The target was a 2OG-Fe(II) oxygenase from Alteromonas.

Its sequence: MIDGMNSQLSQADIKAAFDKEKKVRIKSFLTQEHAEKLLLSLTNDVSFEMALVRGGRYESISQSAWKAMDNQAKQAVNTEVMSNAAKGIGFVYGRHLVTSTERIAQMSKFYDWINSEAILQWARELSGFDDICTASVQATRYTPGQFLTRHQDVVEREQRRLAYVVNLAPQWHPDWGGLLQFYEEDGTTTESWAPEFNTLSLFDVKHIHSVSYVTPFAQQPRYALTGWFKAI

The starting minibinder: MTIDEIVSRIKEILDAPPYGIDKKALQELHDEHPDELEKYLVERGKVDKDNFEQYMRNAILNGAKEIIRDLFGL

In silico complex, binder last:
Amino acid sequence: MIDGMNSQLSQADIKAAFDKEKKVRIKSFLTQEHAEKLLLSLTNDVSFEMALVRGGRYESISQSAWKAMDNQAKQAVNTEVMSNAAKGIGFVYGRHLVTSTERIAQMSKFYDWINSEAILQWARELSGFDDICTASVQATRYTPGQFLTRHQDVVEREQRRLAYVVNLAPQWHPDWGGLLQFYEEDGTTTESWAPEFNTLSLFDVKHIHSVSYVTPFAQQPRYALTGWFKAI
Amino acid sequence: MTIDEIVSRIKEILDAPPYGIDKKALQELHDEHPDELEKYLVERGKVDKDNFEQYMRNAILNGAKEIIRDLFGL
């Protein structure tokens, strides 16, 4: 039994699902108490920067820096991000990187939890990647107009093995967008997963995927804790 | 190959099909010369060092021909 994970999950069923397609969607992943504490911290404690890419450079814009920009400057950023997305590359979403020096208590606890030997061993046994030894962590928030275009998570120098997304937005309506979508190389969409509260999406980093555009009528932010299980 | 020859080869690969890109040929060239391409683009302020591999892989995956032309000044 792994503390903080739902004890009613069938590990055999999870492994069978992962073995089939090298990805799995696990509903009711955390205990209800664990999931609710994480959501409260994401909404109350975390300050998200706007993460984006412009001209091949990855940028983070703090909330205060964004607020200080005039409307023409904000429009220029949005136009460039949208133009590059139309050409096939880009993202914009809220991000808070969580490391071993994290000061927000619930984020620090999650970092320690996902990096615990119990969880790392669980990930090894589930996936067959016996060399998993760490997990990176980001808190993420998507609001209307935000997205992550189609990509793979493969980064050789980081030795990434699995991507994980713990979805923490309550009552997410599928028509609001923010769907985790999987593709064949030719662009054919093979699956689309709404970010249902307390659902883990776990997949081999080789999977081509996106987070679809969050629509103007989405009524709340899409919160998640995400990252990669790695062999470094 | 020199960096000028590698960039010239990138241009040839991008120009060969009338539409889209030859993803396999471009990925193979990238995989053969990752350090030279990274150095070239980082020195010209086109990409960040830590993000080059992922950025280039995903630009190729998505057939982002104009993005790749812009990176190399082509």
């Amino acid at each position: 039994m792994i503390d903080g994970m739902n004890s009613q999950l069938s590990q055999a069923d999870i492994k069978a699902a992962f073995d089939k397609e090298k990805k799995v969607r696990i509903k009711s992943f955390l205990t209800q108490e664990h999931a609710e504490k994480l959501l409260l911290s994401l909404t109350n404690d975390v300050s998200f920067e706007m993460a984006l890419v412009r001209g091949g450079r990855y940028e983070s814009i703090s909330q205060s820096a964004w607020k200080a920009m005039d409307n023409q400057a904000k429009q220029a950023v949005n136009t460039e991000v949208m133009s590059n997305a139309a050409k096939g590359i880009g993202f914009v979403y809220g991000r808070h990187l969580v490391t071993s020096t994290e000061r927000i208590a619930q984020m620090s606890k999650f970092y320690d939890w996902i990096n615990s030997e119990a969880i790392l061993q669980w990930a090894r046994e589930l996936s067959g990647f016996d060399d998993i030894c760490t997990a990176s962590v980001q808190a993420t928030r998507y609001t209307p107009g935000q997205f992550l275009t189609r990509h793979q998570d493969v980064v050789e120098r980081e030795q990434r093995r699995l991507a994980y997304v713990v979805n923490l937005a309550p009552q997410w309506h599928p028509d609001w967008g923010g769907l985790l979508q999987f593709y064949e190389e030719d662009g054919t969409t093979t699956e689309s997963w709404a970010p249902e509260f307390n659902t883990l999406s776990l997949f081999d980093v080789k999977h081509i995927h996106s987070v679809s555009y969050v629509t103007p009528f989405a009524q709340q932010p899409r919160y998640a804790l995400t990252g990669w299980f790695k062999a470094i | 190959m020199t960096i000028d020859e590698i960039v010239s080869r990138i241009k040839e690969i991008l120009d060969a099909p009338p539409y889209g890109i030859d993803k396999k040929a471009l990925q193979e060239l990238h995989d053969e010369h990752p350090d030279e391409l990274e150095k070239y683009l980082v020195e010209r302020g086109k990409v960040d060092k830590d993000n080059f591999e992922q950025y280039m892989r995903n630009a190729i995956l998505n057939g982002a021909k104009e993005i790749i032309r812009d990176l190399f000044g082509l």

Every structure and binding outcome here was predicted by computation; none was measured.

The first mutant combined K49E, D50G and N51F, where a binder loop entered helix 3. The Lys49 backbone had hydrogen-bonded to target Arg157, Asp50 had grazed the same arginine, and Asn51 had rested on target Tyr58. Predicted binding was essentially unchanged, so the starting design remained the incumbent, the best so far. Phe51 reached target Val53 and Gly56 while Glu49 lost its contact, so a gain and a loss may have cancelled.

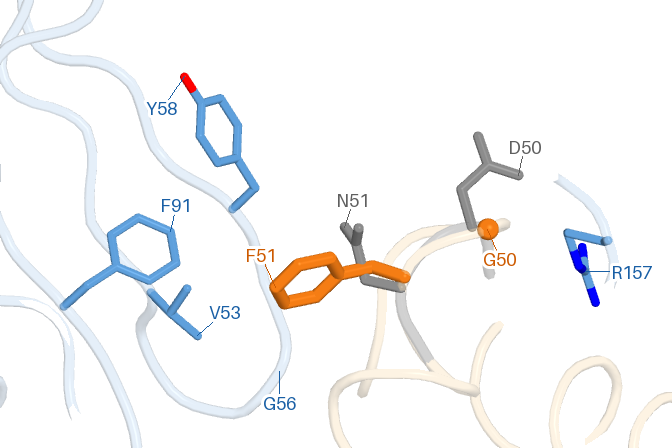
N51F and D50G near target Val53, Gly56, Tyr58 and Arg157, with old side chains gray, new ones orange and target residues blue. Here and below, any dashes link polar atoms that lie close in one sampled model; the text follows the consensus of the predictions, so the two can differ.

Next came D50Y, Y55H and N62H. Asp50 had been peripheral, but in helix 3, Tyr55 had covered target Val53, Gly56 and Ile89, and Asn62 had hydrogen-bonded to target Gly88 and Arg150. Computed binding went down sharply. The binder could not be placed reliably, so I could only suspect that histidine was a poor stand-in at one or both helical sites.

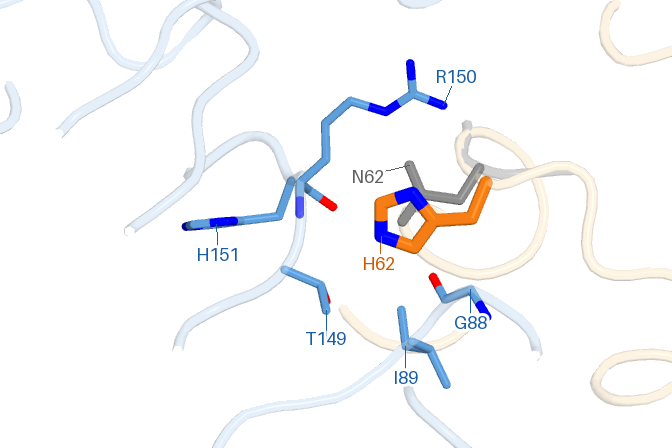
N62H, laid onto the earlier design's pose, near target Gly88 and Arg150.

Another mutant carried R57V, N62L and A64E. The binder's Arg57 had leaned on target Val154, Asn62 had bonded to target Gly88 and Arg150, and Ala64, in the following loop, had brushed target Lys87 and Gly88. This set was predicted to be deleterious. Again no trustworthy arrangement emerged, though leucine's inability to replace the amide's hydrogen bonds was a plausible cause.

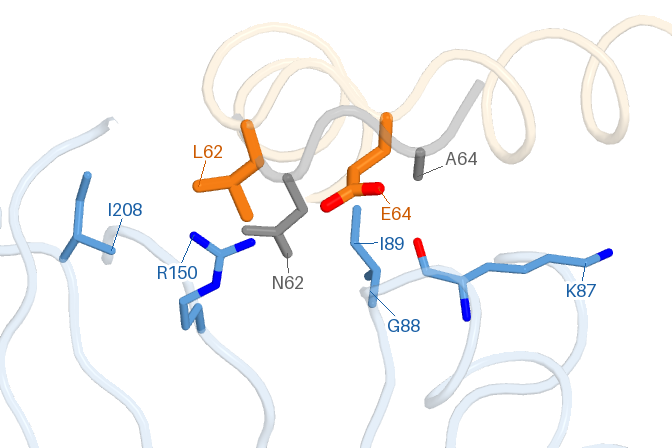
N62L and A64E beside target Lys87, Gly88 and Arg150.

D48N was then paired with Q54W. Loop residue Asp48 had touched target Arg57 and bonded to the target's Tyr58 backbone; Gln54, in helix 3, had touched target Val155 and bonded to the target's Gln152 backbone. The mutant was predicted to bind more tightly and became the incumbent. Both hydrogen bonds survived, Asn48 also settled against target Tyr58, and Trp54 spread across target Tyr58, Ile89, Phe91, His151 and Val155. The broad indole probably filled a largely hydrophobic hollow, although neither substitution was tested alone.

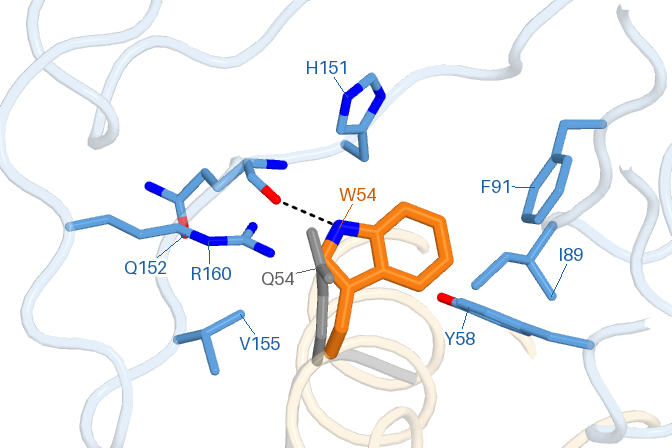
Q54W among target Tyr58, Ile89, Phe91, His151 and Val155.

E53W and R57Y put more aromatics on helix 3. Glu53 had lain against target Val155 and Glu156 and bonded to the target backbone at Glu156 and Arg157, while binder Arg57 had contacted target Val154. Predicted binding was greatly reduced. Tyr57 gained a hydrogen bond to target Gln152, but Trp53 merely leaned on target Arg157. Losing the glutamate's backbone bonds may have outweighed anything the rings added.

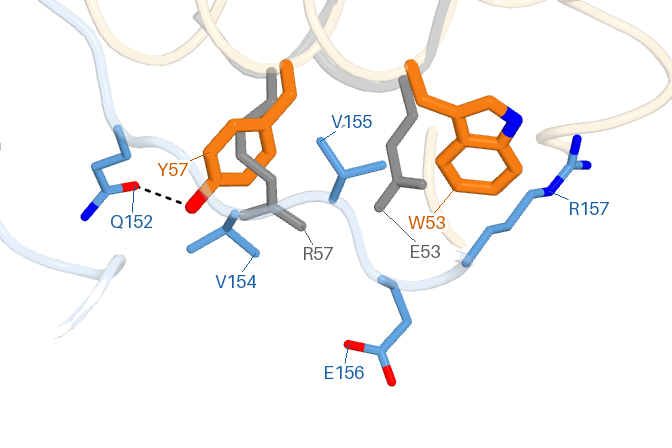
E53W and R57Y along target Gln152, Val154, Glu156 and Arg157.

P34L, N58Q and A64S followed. Pro34, in helix 2, had no lasting contact; Asn58, in helix 3, had met target His151 and bonded to the Gln152 backbone; Ala64 had skimmed target Lys87 and Gly88. The result was inferior by the score. Leu34 reached target Arg157, Gln58 lay against target Ile89 and His151, and Ser64 bonded to the target's Lys87 backbone. However, the bond to Gln152 vanished, as did a salt bridge from binder Asp70 to target Lys87, and those losses perhaps cost more.

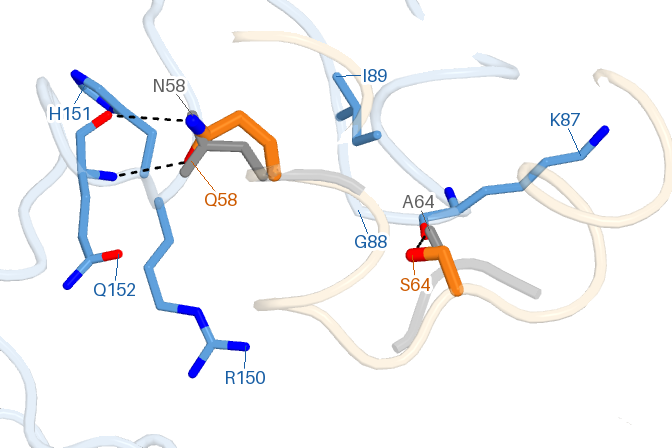
N58Q and A64S with target Lys87, Ile89, His151 and Gln152.

D50G and N51F returned, now with Y55I. Asp50 had no persistent partner, Asn51 had touched target Tyr58, and Tyr55 had covered target Val53, Gly56 and Ile89; the latter two binder residues had also bonded to the Gly56 backbone. Computed binding went up, and all three substitutions were carried forward. Phe51 now nestled among target Val53, Gly56, Arg57, Tyr58 and Phe91, while Ile55 kept target Ile89. Since Phe51 had appeared in a neutral mutant earlier, its fit probably depended on its neighbors, perhaps Trp54 or the smaller residue at 55.

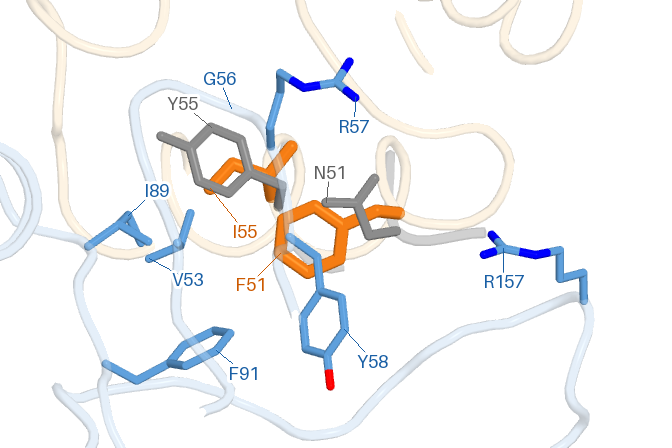
N51F and Y55I with target Val53, Gly56, Tyr58, Ile89 and Phe91.

On that incumbent, F51G removed the ring from this patch, and L61N replaced a helix 3 leucine that had contacted target His151, Gln152 and Ile208. The mutant was predicted to bind more weakly. Gly51 held nothing steadily, and Asn61 offered only a hydrogen bond to target Gln152. The likely cost was lost hydrophobic burial, and glycine may also have loosened the helix.

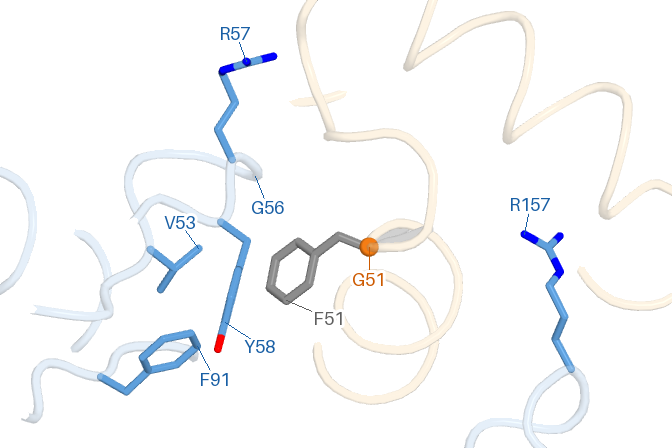
F51G opposite target Val53, Gly56, Tyr58 and Phe91.

I55P and N58Q altered the isoleucine on target Ile89 and the asparagine at target His151 and Gln152. The pair was predicted to be strongly deleterious. Gln58 actually bonded to target Thr149 and the backbone of Gly88, Gly90 and Arg150, but Pro55 scarcely reached the target, and binder Trp54 slipped off target Ile89 and Val155. Proline, lacking a backbone amide hydrogen, probably distorted helix 3.

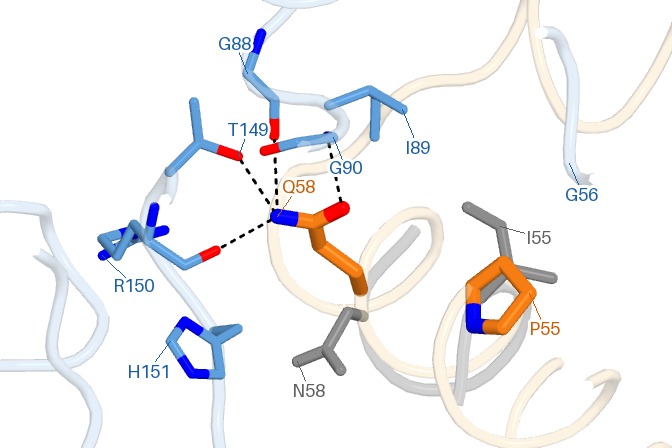
N58Q and I55P near target Gly56, Gly88, Gly90, Thr149 and Arg150.

The next mutant contained G50L, F51I and D70E. Gly50 had made no stable contact, Phe51 had spanned the patch around target Val53 and Phe91, and Asp70, in helix 4, had paired with target Lys87. Predicted binding was reduced. Glu70 kept the salt bridge and Leu50 found target Tyr58, but Ile51 retained only target Arg57 and Tyr58. A branched side chain apparently could not cover what the flat ring had.

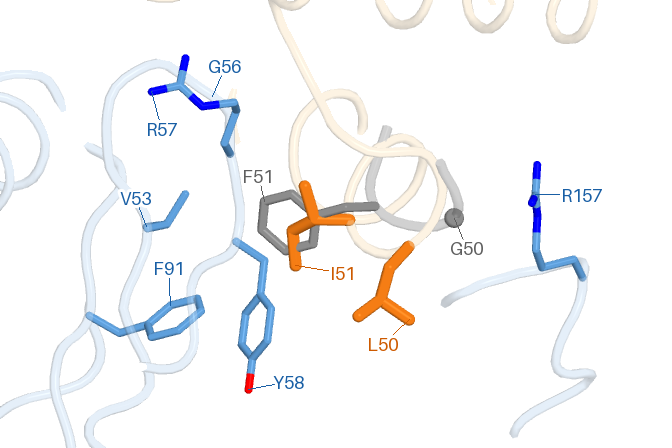
F51I and G50L beside target Val53, Arg57, Tyr58 and Phe91.

E53D shortened the glutamate that had engaged target Val155 and Glu156, and L71P replaced a helix 4 leucine that had just brushed target Gly56. Computed binding fell steeply. With no dependable model of the complex, contacts could not explain it. Aspartate might have fallen short of the target backbone, or proline might have disrupted helix 4.

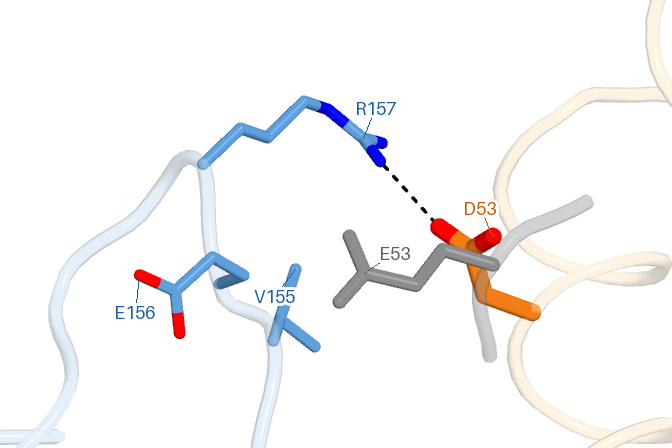
E53D next to target Val155, Glu156 and Arg157.

E53M came with I55V and A64G. Glu53 had bonded to the target's Glu156 backbone, Ile55 had rested on target Ile89, and Ala64 had grazed target Lys87 and Gly88. This mutant was far inferior by the score. Met53 touched target Glu156 and Arg157 without hydrogen bonding, Val55 shifted to target Gly56, and Gly64 stayed marginal. Every replacement of Glu53 had accompanied a large drop, suggesting that its length and carboxylate both mattered, though it was never changed alone.

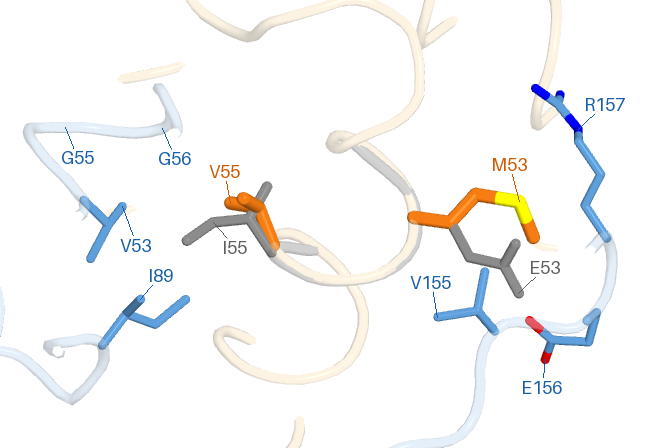
E53M and I55V with target Gly56, Ile89, Glu156 and Arg157.

Then came K23Y and L61W. Lys23, in helix 2, had formed a salt bridge with target Glu185, and Leu61 had sat against target His151, Gln152 and Ile208. The mutant was predicted to bind much more weakly. Tyr23 hardly reached Glu185, while Trp61 engaged target Gln152 and Glu185 but left His151 and Ile208. The indole was perhaps too bulky for the leucine's niche, and the lost charge pair may have added to the cost.

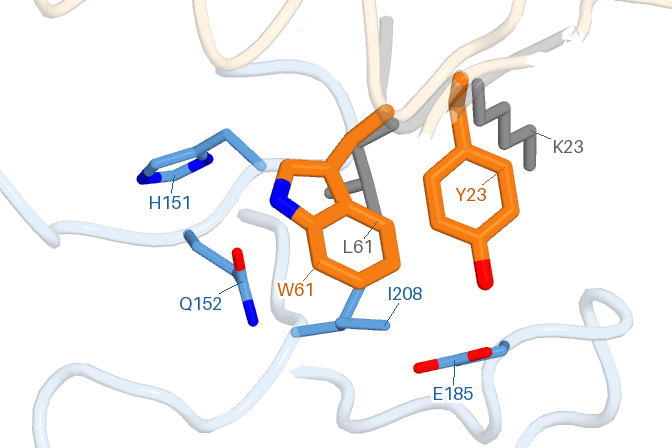
L61W and K23Y near target His151, Gln152, Glu185 and Ile208.

N48D and W54Y revisited earlier ground. Asn48 had contacted target Arg57 and Tyr58, and Trp54 had bridged target Ile89, Phe91, His151 and Val155. Computed binding went down. Asp48 gained a salt bridge to target Arg57, yet Tyr54 held only target His151. That pointed to the indole's breadth as more valuable than the added charge pair.

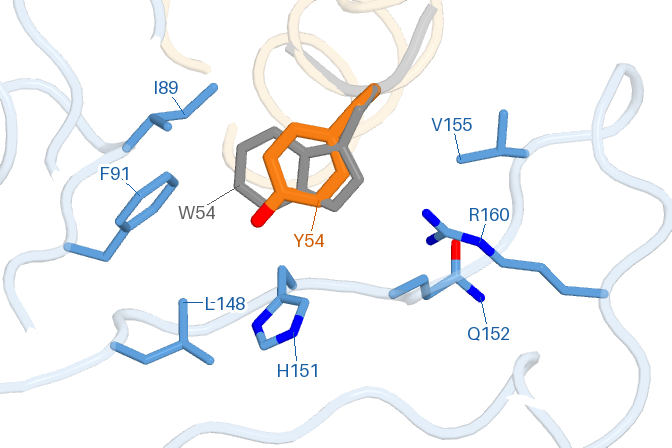
W54Y among target Ile89, Phe91, His151 and Val155.

W54F changed the same tryptophan, while N58R replaced the asparagine at target His151 and Gln152. Predicted binding was severely reduced. No reliable placement was found, so the cause stayed uncertain. Phenylalanine may have underfilled the hollow, and a long, charged arginine may have fitted badly near target Arg150.

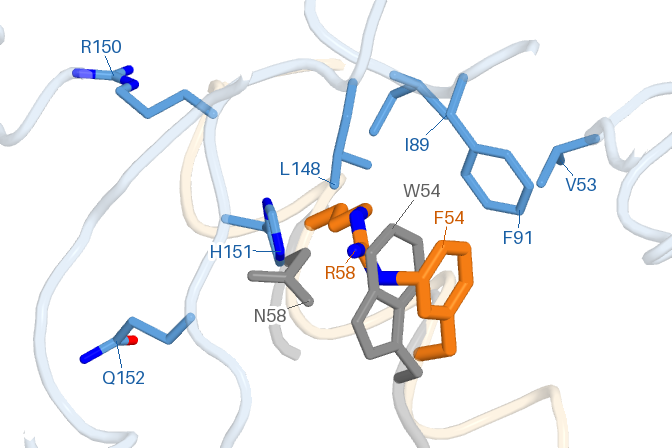
W54F and N58R with target Phe91, Arg150, His151 and Gln152.

P34L and N58Q were tried again, this time with I67F. Pro34 had lacked a steady partner, Asn58 had engaged target His151 and Gln152, and Ile67, in helix 4, had touched target Lys87 and Ile89. The combination was predicted to be beneficial and became the incumbent. Gln58 hydrogen-bonded to the target backbone at Gly88, Gly90, Thr149 and Arg150, and to the Thr149 side chain. Phe67 lay over target Gly55, Gly56 and Ile89, while Leu34 only grazed target Arg157. Glutamine's extra reach and the new ring plausibly helped, but N58Q had also appeared in losing mutants, so any benefit seemed to depend on its company.

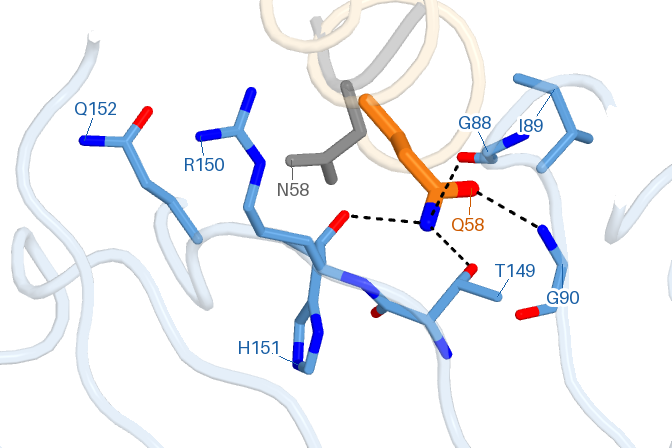
N58Q among target Gly88, Gly90, Thr149 and Arg150.

Against this incumbent came G45Y and L61W. Gly45, in a loop, had bonded through its backbone to target Arg57, and Leu61 had contacted target His151 and Ile208. Computed binding dropped a long way. Tyr45 leaned on target Arg57 without that bond, and binder Asn48 lost its hold on that arginine and its bond to target Tyr58. Trp61 touched target Arg150 and Ile208 but again left His151. Extra bulk probably disturbed the loop, the leucine's niche, or both.

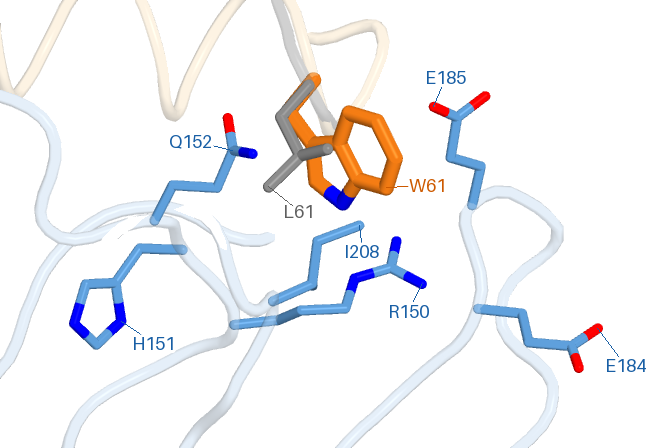
L61W beside target Arg150, His151 and Ile208.

E38L, F51I and I55T were tested together. Glu38, in helix 2, had formed a salt bridge with target Arg157, Phe51 had occupied its broad patch, and Ile55 by now only skimmed target Val53, Gly56 and Ile89. The set was predicted to be highly deleterious. Leu38 lost the salt bridge, Ile51 gave up target Val53 and Gly56, and Thr55 made no lasting contact. Binder Lys49 also sat near target Arg157, so charge repulsion may have compounded the thinner packing.

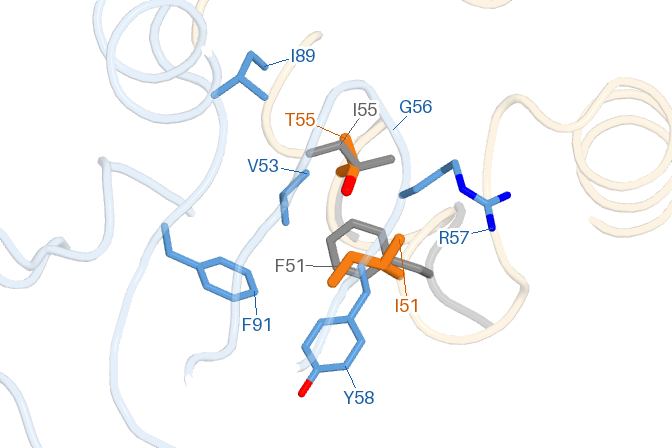
F51I and I55T with target Val53, Gly56, Tyr58, Ile89 and Phe91.

The best design overall therefore carried P34L, D48N, D50G, N51F, Q54W, Y55I, N58Q and I67F. It was predicted to bind far more tightly than the start, with a confidently modelled interface.

Its sequence: MTIDEIVSRIKEILDAPPYGIDKKALQELHDEHLDELEKYLVERGKVNKGFFEWIMRQAILNGAKEFIRDLFGL

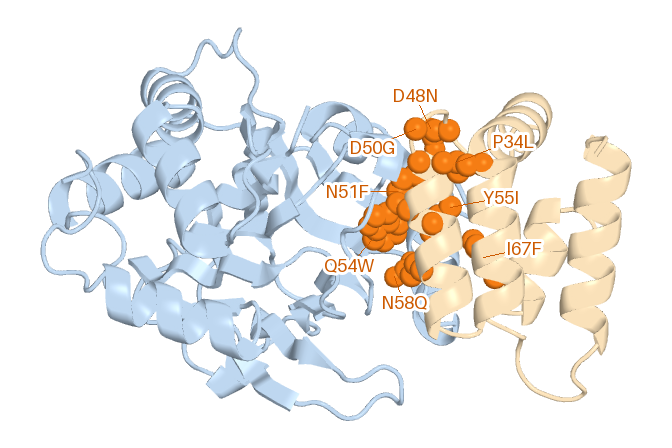
The whole final complex, with the target pale blue, the binder pale orange and side chains that differ from the start as orange spheres.

So what did this target want from a binder? The predictions favored an interface carried by helix 3, though substitutions always came in groups and individual roles remained inferences. They favored broad aromatics at binder positions 51 and 54: phenylalanine against target Val53, Gly56, Tyr58 and Phe91, and tryptophan against target Phe91, Leu148, His151 and Val155. Around these they preferred moderate hydrophobic side chains, isoleucine at 55 and leucine at 61, with Phe67 from helix 4 covering target Gly55, Gly56 and Ile89.

They also favored polar binder residues able to reach the target's backbone, namely Asn48, Glu53, Asn62 and, in suitable company, Gln58, along with glycine at 45 and acidic residues at 35 and 38 facing target Arg157. What they argued against was a smaller side chain in place of Phe51 or Trp54, extra bulk at 45 or 61, replacement of Glu53 or Asn62, and proline within helix 3 or 4.